# Side-chain changes in a minibinder for a CheW-like protein

The target was a CheW-like domain-containing protein from Halomonas, possibly just one domain of it: MQTAGVPMVLFAAGAYRLALEARFVTGMADTPTAHRRVEASALLFQAPCSAPPVYWLTLSDAQGVWQLGVHQPVTLRSLAASELYPLPPLLLARRIHPALCGIAFEPPESRLLLDASKLWMHTHQGPA

The starting design was a 64-residue minibinder: SKEELKEILKKNKDKFFDYMVEQGLLTEEEAEYLKKNFEDFIKYDPDFKDFFIEVAKRFLGLIK

Backbone model:
């Protein structure tokens, strides 16, 4: 393969298209099993989707495992490193959520890139 | 040319920021703030300029 591919989990959060490095995802299930869990649409965009998540991705942090609820389509794909565009400082300062770290371009689509280490840091949107 | 590129960027700034909102990166409020100051950001922030050009080229088809 053109080699420098980065394994990614591609998913939707409502109307939004996202990518997360697969190395941070330790499991995927259609039914949540962890008390620490949140839907990606609510976490990232403050715009809950009425459709239920189709899969729950398992991630971890210093507190242990947690789960991110995501929408279709959900795909595992290797993206070329050259198609991953980090956000410049101006956009890092203005982005809606700190976990948004770049844009992945795979024609004809694009996706927001997520930094898994920053996802749970901002789940204080009221009683969790 | 550098001047020609700047004019293309100014002409298409709304499409770029609409795309940033559509993708979920920026709120409409943040996009409006950035639009109002676009010329300054393009002039003084080369990292933003380069990013804008790549997005406009690769996804929006606004430049070759």
């Amino acid at each position: 393969m053109q080699t420098a591919g980065v394994p990614m989990v591609l998913f939707a959060a409502g109307a939004y298209r996202l990518a997360l490095e697969a190395r941070f995802v330790t499991g995927m299930a259609d039914t949540p099993t962890a008390h620490r869990r949140v839907e990606a649409s609510a976490l990232l965009f403050q715009a809950p989707c009425s459709a239920p998540p189709v899969y729950w991705l398992t991630l971890s942090d210093a507190q242990g495992v947690w789960q991110l609820g995501v929408h279709q389509p959900v795909t595992l794909r290797s993206l070329a490193a050259s198609e991953l565009y980090p956000l410049p400082p101006l956009l890092l300062a203005r982005r809606i959520h700190p976990a948004l770290c770049g844009i992945a371009f795979e024609p004809p689509e694009s996706r927001l890139l997520l930094d898994a280490s920053k996802l749970w840091m901002h789940t204080h949107q009221g009683p969790a | 040319s550098k001047e020609e590129l700047k004019e293309i960027l100014k002409k298409n700034k709304d499409k770029f920021f609409d795309y940033m909102v559509e993708q979920g990166l920026l709120t409409e409020e943040e996009a409006e703030y950035l639009k109002k100051n676009f010329e300054d950001f393009i002039k003084y922030d080369p990292d933003f300029k380069d990013f804008f050009i790549e997005v406009a080229k690769r996804f929006l088809g606004l430049i070759k």

The target site combined a hydrophobic helix and loop (L87, P88, L90, L91) with strand residues Y85, I103, F105 and L112. Target E83, R94 and S110 offered charged or polar partners. The binder met this surface with three helices and the loop between the first two.

Every structure and binding outcome here was computed, and none was measured. Each trial altered the parent sequence, meaning the best design up to that point.

## Trial 1: D47Y/F51M

D47Y/F51M made a far poorer predicted binder. In binder helix 3, D47 had rested on target P89, while F51 had nestled among target P86, L87, P88, L91 and I103. The variant could not be placed reliably on the target. Losing a well-surrounded aromatic ring was a plausible cause, though D47Y may also have mattered.

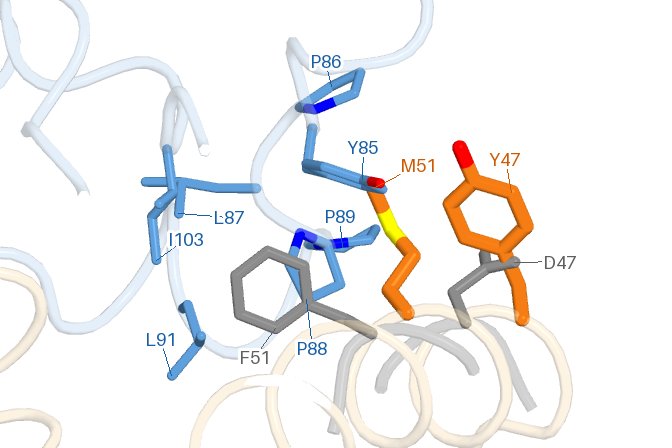
F51M/D47Y overlaid on the parent pose near target P88, P89, L91 and I103, with old side chains gray, new ones orange and target residues blue. Only one of the repeated predictions is pictured each time, with dashes for its possible hydrogen bonds; the description keeps to bonds found in a majority of the models.

## Trial 2: L25E/D45N

With L25E/D45N, the design was a much poorer predicted binder. Binder loop residue L25 had sat against target L87, L100 and L112, its backbone hydrogen-bonded to that of target I96. Binder D45, also in a loop, had only grazed target L90. No dependable complex emerged, perhaps because burying a carboxylate among leucines is costly.

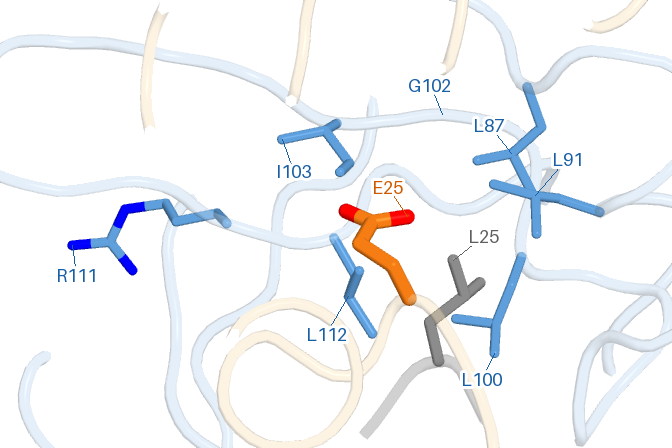
L25E overlaid on the parent pose, with target L87, L100 and L112.

## Trial 3: E30V/L34N

The helix 2 pair E30V/L34N gave a far poorer predicted binder. Binder E30 had formed a salt bridge with target R94, and L34 had leaned on target L90 and R94. The variant's placement was uncertain. Polar asparagine may have been a poor cover for this greasy patch, but neither change was tested alone.

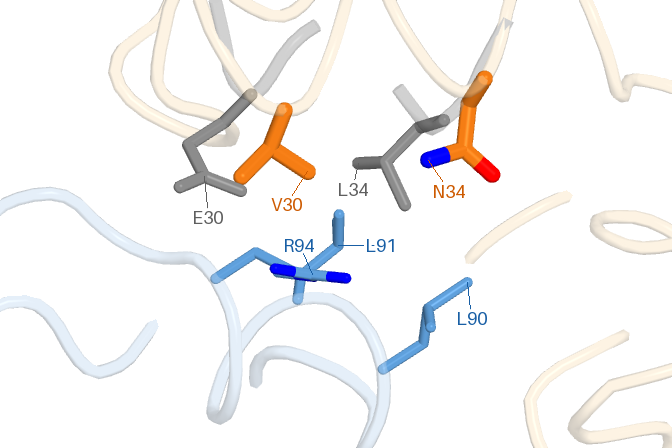
E30V/L34N overlaid on the parent pose, with target L90, L91 and R94.

## Trial 4: E30F/F48Y

E30F/F48Y was a much poorer predicted binder. It replaced the binder's glutamate beside target R94 with a bulky ring and added a hydroxyl to F48, which had covered target L90 and L91 from helix 3. That hydroxyl might have lacked a polar partner, although there was no trustworthy pose to check.

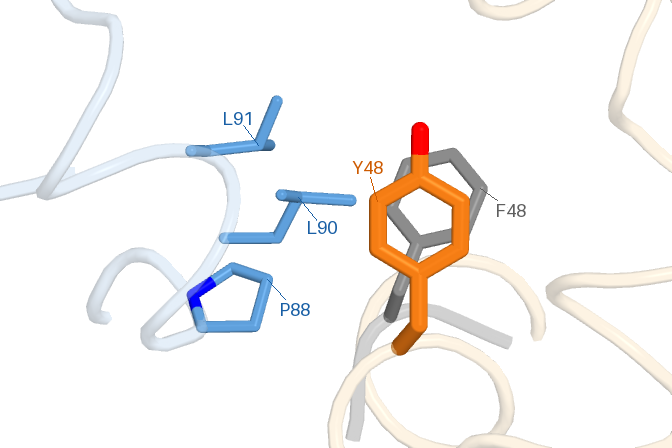
F48Y beside target P88, L90 and L91.

## Trial 5: L34M/D47F

Combining L34M/D47F produced a far poorer predicted binder. The original binder residues had touched target L90 and R94 (from position 34) and P89 (from 47). Both replacements were hydrophobic, yet no convincing arrangement was predicted. The old contacts did not explain so large a drop.

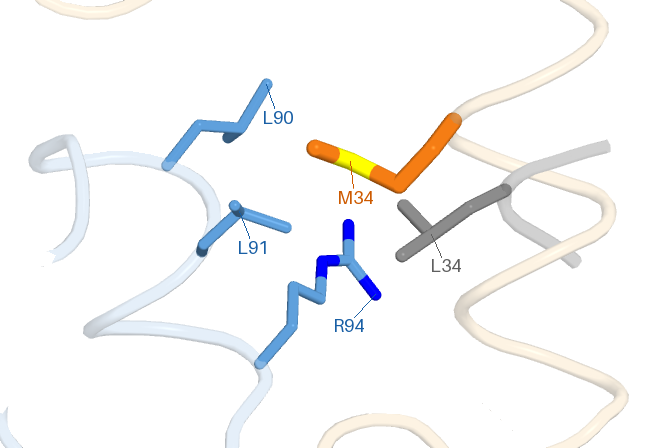
L34M near target L90, L91 and R94.

## Trial 6: L26Y/E30Y

The double tyrosine variant L26Y/E30Y was a much poorer predicted binder. Binder loop residue L26 had lain against target L91 and R94, and binder E30 had paired with that same arginine. Two large rings may have crowded this corner, but the modelled complex was too uncertain to tell.

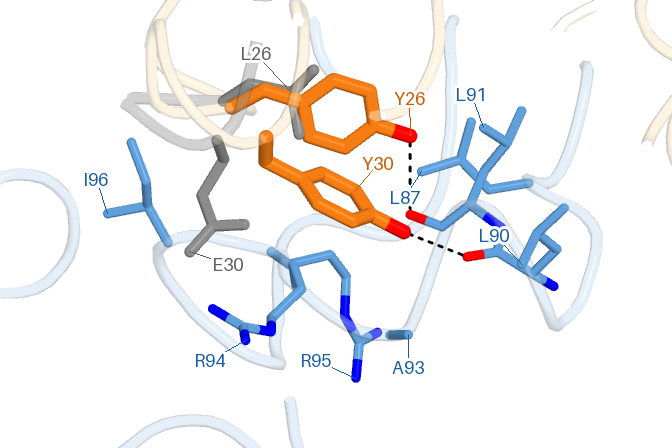
L26Y/E30Y around target L91, R94 and I96.

## Trial 7: L26I/F51W

L26I/F51W was a better predicted binder and became the parent sequence. Binder W51 kept the packing against target P88, L91 and I103 and added a hydrogen bond to the backbone of target P86. Tryptophan's ring NH can donate such a bond, which phenylalanine cannot. Binder I26 only brushed target R94, R95 and I96.

Elsewhere, binder Y19 and M20 settled against target S110 and L91, respectively, while binder D47 and F48 eased off target P89 and L91. The new hydrogen bond was an appealing explanation, but the gain belonged to the pair.

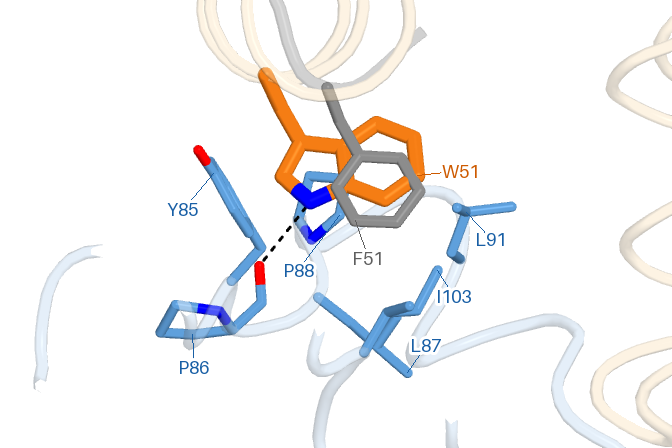
F51W among target P86, P88, L91 and I103.

## Trial 8: E22V/L25V

Against the new parent sequence, E22V/L25V was a poorer predicted binder. Position 22 in binder helix 1 skimmed target Y16 both before and after. Binder V25 retained the backbone bond to target I96 and the contact with L87, but no longer reached L100 or L112. The shorter side chain probably underfilled that pocket.

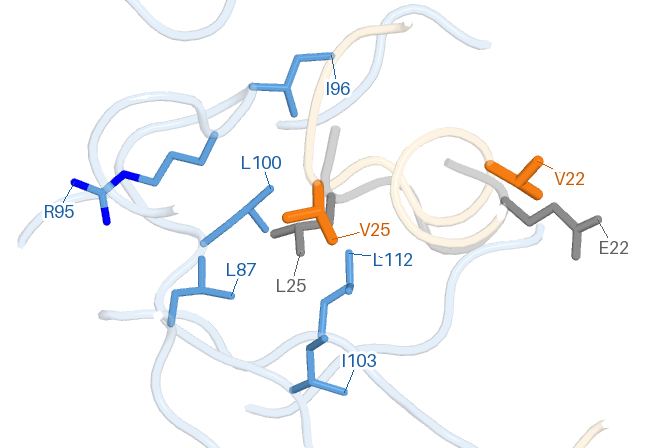
L25V/E22V with target L87, I96, L100 and L112.

## Trial 9: Q23M/T27D

Q23M/T27D yielded a comparable predicted binder and was not kept. In binder helix 1, M23 extended glutamine's contact with target L112 to include I103, S110 and R111. In the loop, D27 had less contact with target I96 than threonine had. Gains and losses may have cancelled, or neither mattered much.

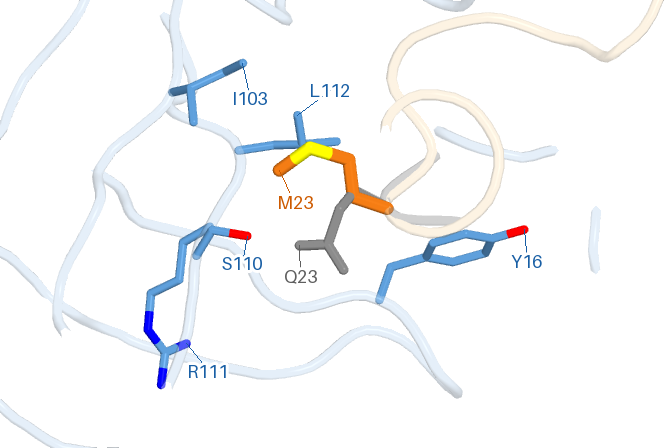
Q23M beside target I103, S110, R111 and L112.

## Trial 10: Q23Y/W51M

Q23Y/W51M left the design a far poorer predicted binder. Binder M51 touched target Y85 and P88, giving up the bond to P86 and the packing on L91 and I103. Binder Y23 lay on target S110 instead of L112, and binder Y19 lost its hydrogen bond to that serine. As in trial 1, methionine seemed a poor substitute for a ring at 51, though again it had company.

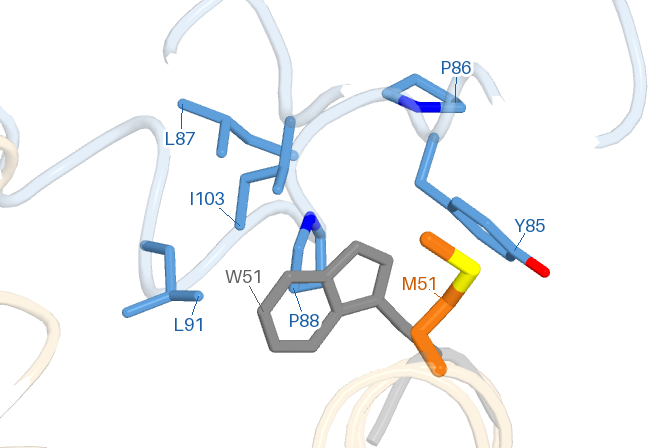
W51M with target Y85, P86, P88, L91 and I103.

## Trial 11: L25F/D47N

The L25F/D47N variant was a much poorer predicted binder. Binder F25 lay against target I103, R111 and L112, abandoning L87, L100 and the backbone bond to I96. Binder position 47 remained at the fringe of target P88 and P89. The ring apparently could not sit where leucine had, and may have displaced the loop.

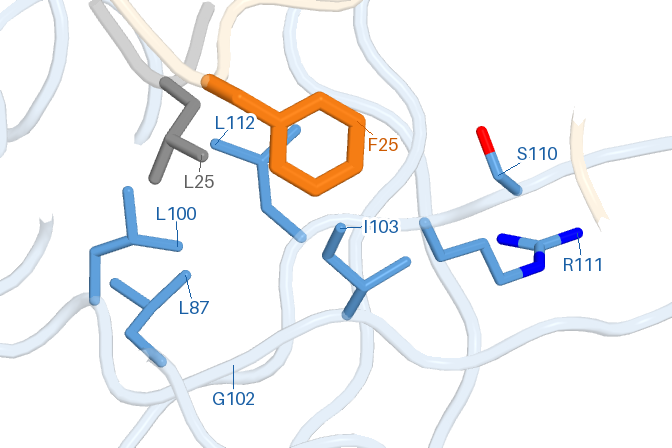
L25F near target L87, L100, I103, R111 and L112.

## Trial 12: L25F/I26L

L25F/I26L also made a far poorer predicted binder. Binder F25 reached target L100 this time, but still lacked the L87 contact and I96 backbone bond. The restored binder L26 only grazed target L91 and I96. Binder T27 lost its packing on target I96, and binder E30 its salt bridge, again suggesting a disturbance around the loop.

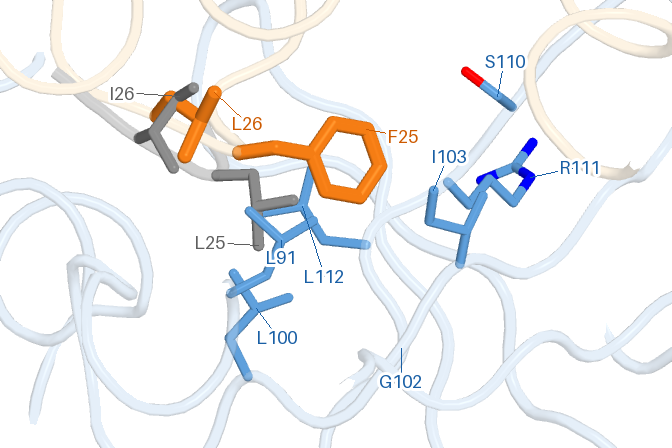
L25F/I26L with target L91, L100, I103 and L112.

## Trial 13: E30D/F41A

Shortening two helix 2 side chains with E30D/F41A gave a poorer predicted binder. Binder D30 preserved both the packing and the salt bridge with target R94, whereas A41 scarcely reached target L90, which phenylalanine had covered. The lost hydrophobic contact was the likelier cause.

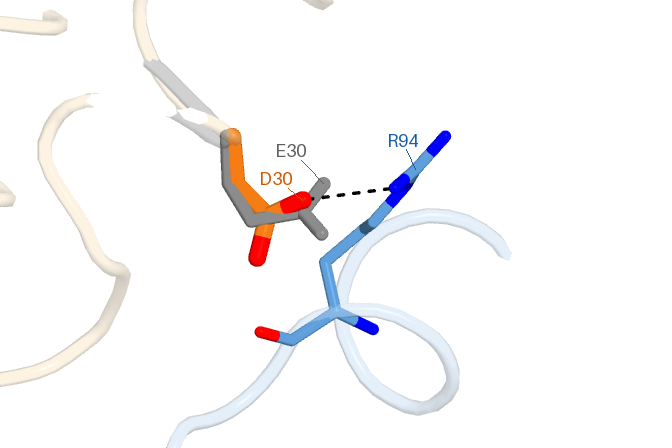
E30D next to target R94.

## Trial 14: F48H/L62W

With F48H/L62W in helix 3, the design was a far poorer predicted binder. Binder F48 had rested on target L90, and L62 on target F105, P107, P108 and E109. The variant had no reliable placement. Histidine may have been too polar for its patch, tryptophan too large for its own, or both.

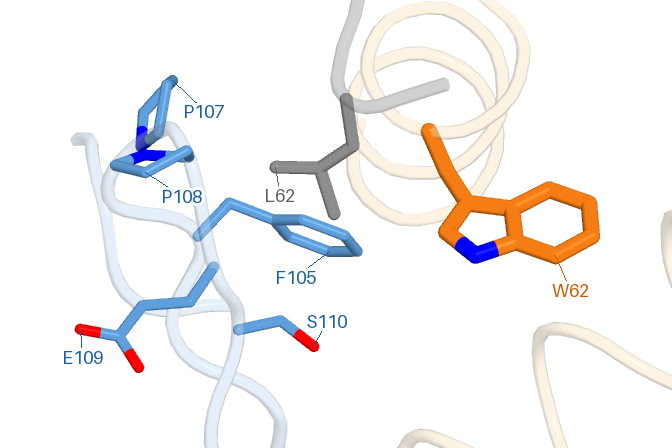
L62W overlaid on the parent pose, with target F105, P107, P108 and E109.

## Trial 15: Q23Y/R58M

Q23Y/R58M was a poorer predicted binder. In binder helix 3, M58 still lay against target Y85 and F105 but lost arginine's hydrogen bond to Y85. Binder Y23 again traded target L112 for S110, while binder Y19 lost its hold on that serine. Either missing hydrogen bond could have contributed.

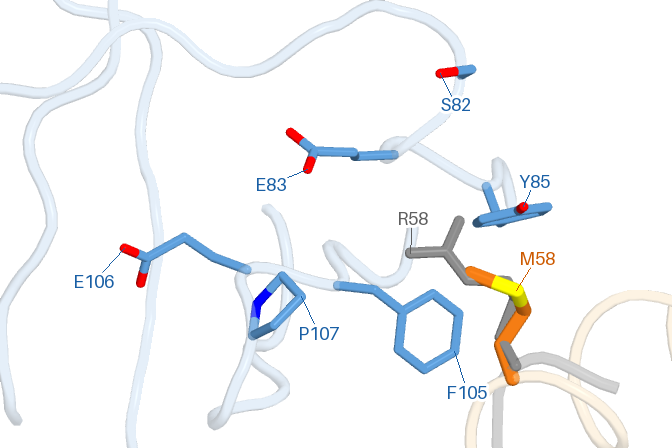
R58M near target E83, Y85 and F105.

## Trial 16: R58A/F59I

The neighbouring changes R58A/F59I produced a poorer predicted binder. Binder A58 touched target F105 but lost Y85, and binder V55 came away from F105. Binder I59 packed against target I103, where phenylalanine had merely skimmed F105. That new contact apparently did not repay the loss of arginine's reach and polar tip.

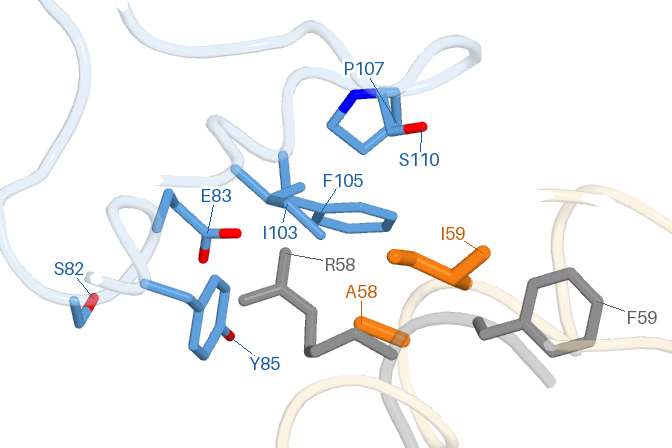
R58A/F59I with target Y85, I103 and F105.

## Trial 17: L34N/F48Y

L34N/F48Y resulted in a much poorer predicted binder. Binder L34 had covered target L90 and L91, with binder F48 also on L90. No credible pose was found, as in the earlier trials containing either change. This fitted the idea that the target's leucines favored nonpolar neighbours.

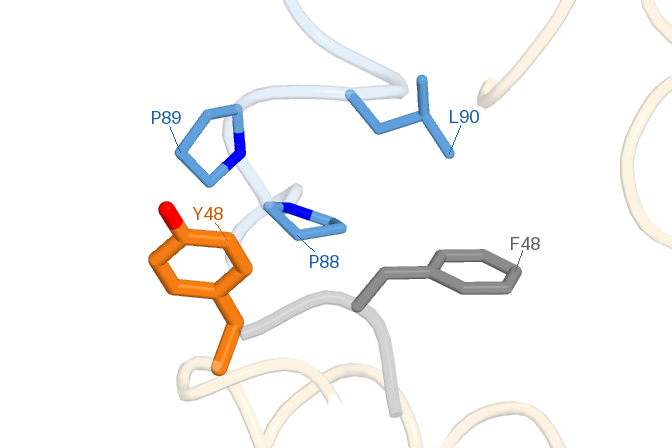
F48Y overlaid on the parent pose, with target P88, P89 and L90.

## Trial 18: Y19W/E30S

Y19W/E30S made a better predicted binder, and both changes were carried forward. In helix 1, binder W19 gave up tyrosine's hydrogen bond to target S110 but stayed against it and spread onto target I103 and F105. Binder S30 touched target R94 without a salt bridge. Binder L25 and I26 also gained packing on target I103 and R94, respectively. Broader hydrophobic coverage may have outweighed the lost polar bonds, though the changes were not separated.

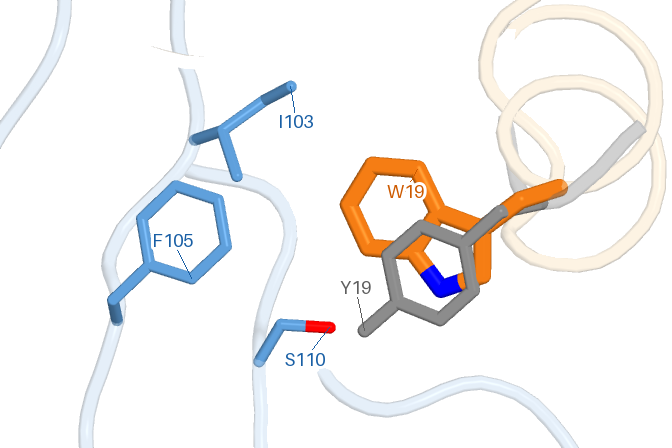
Y19W beside target I103, F105 and S110.

## Trial 19: T27N/E54Q

T27N/E54Q was about as good a predicted binder as the parent sequence, which stayed in place. Binder N27 loosened the contact with target I96, while Q54 in helix 3 lay more fully on target Y85. Binder S30 also gained a hydrogen bond to target R94. These small shifts seemed to balance.

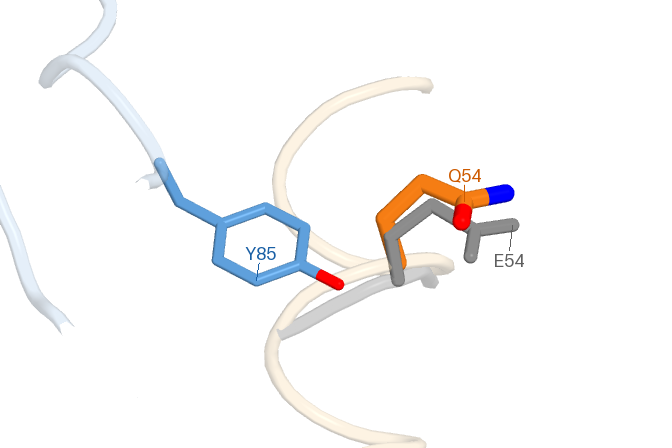
E54Q next to target Y85.

## What the predictions favored

The best design carried Y19W/L26I/E30S/F51W and was a far better predicted binder than the start, with a confidently modelled interface: SKEELKEILKKNKDKFFDWMVEQGLITEESAEYLKKNFEDFIKYDPDFKDWFIEVAKRFLGLIK

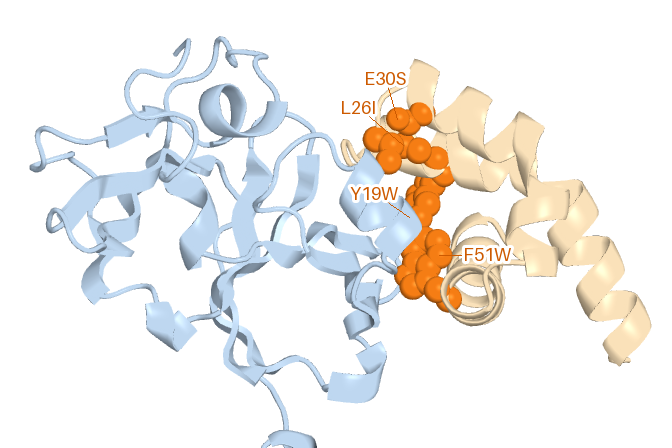
The final complex, with the target pale blue, the binder pale orange and the Y19W/L26I/E30S/F51W side chains as orange spheres.

Because changes came in pairs, preferences at single positions remained inferences. The predictions favored tryptophan at binder 51, covering target P88, L91 and I103 while bonding to the P86 backbone, and at binder 19, over target I103 and F105. At binder 25 they favored leucine, which filled the pocket of target L87, L100 and L112 while preserving the backbone bond to I96.

Around these, the predictions favored nonpolar binder L34, F41 and F48 over target L90, and binder V55 and L62 near target F105. Arginine suited binder 58, hydrogen-bonding to target Y85 and, in the final model, forming a salt bridge with E83. The salt bridge to target R94 was dispensable, and binder positions 27 and 54 tolerated the polar swaps tried.

On the binder, the changes to avoid were those that accompanied poorer predicted binding: a charged, smaller or aromatic residue at 25, methionine at 51, tyrosine at 23, added polarity at 34 or 48, alanine at 41, and loss of the arginine at 58.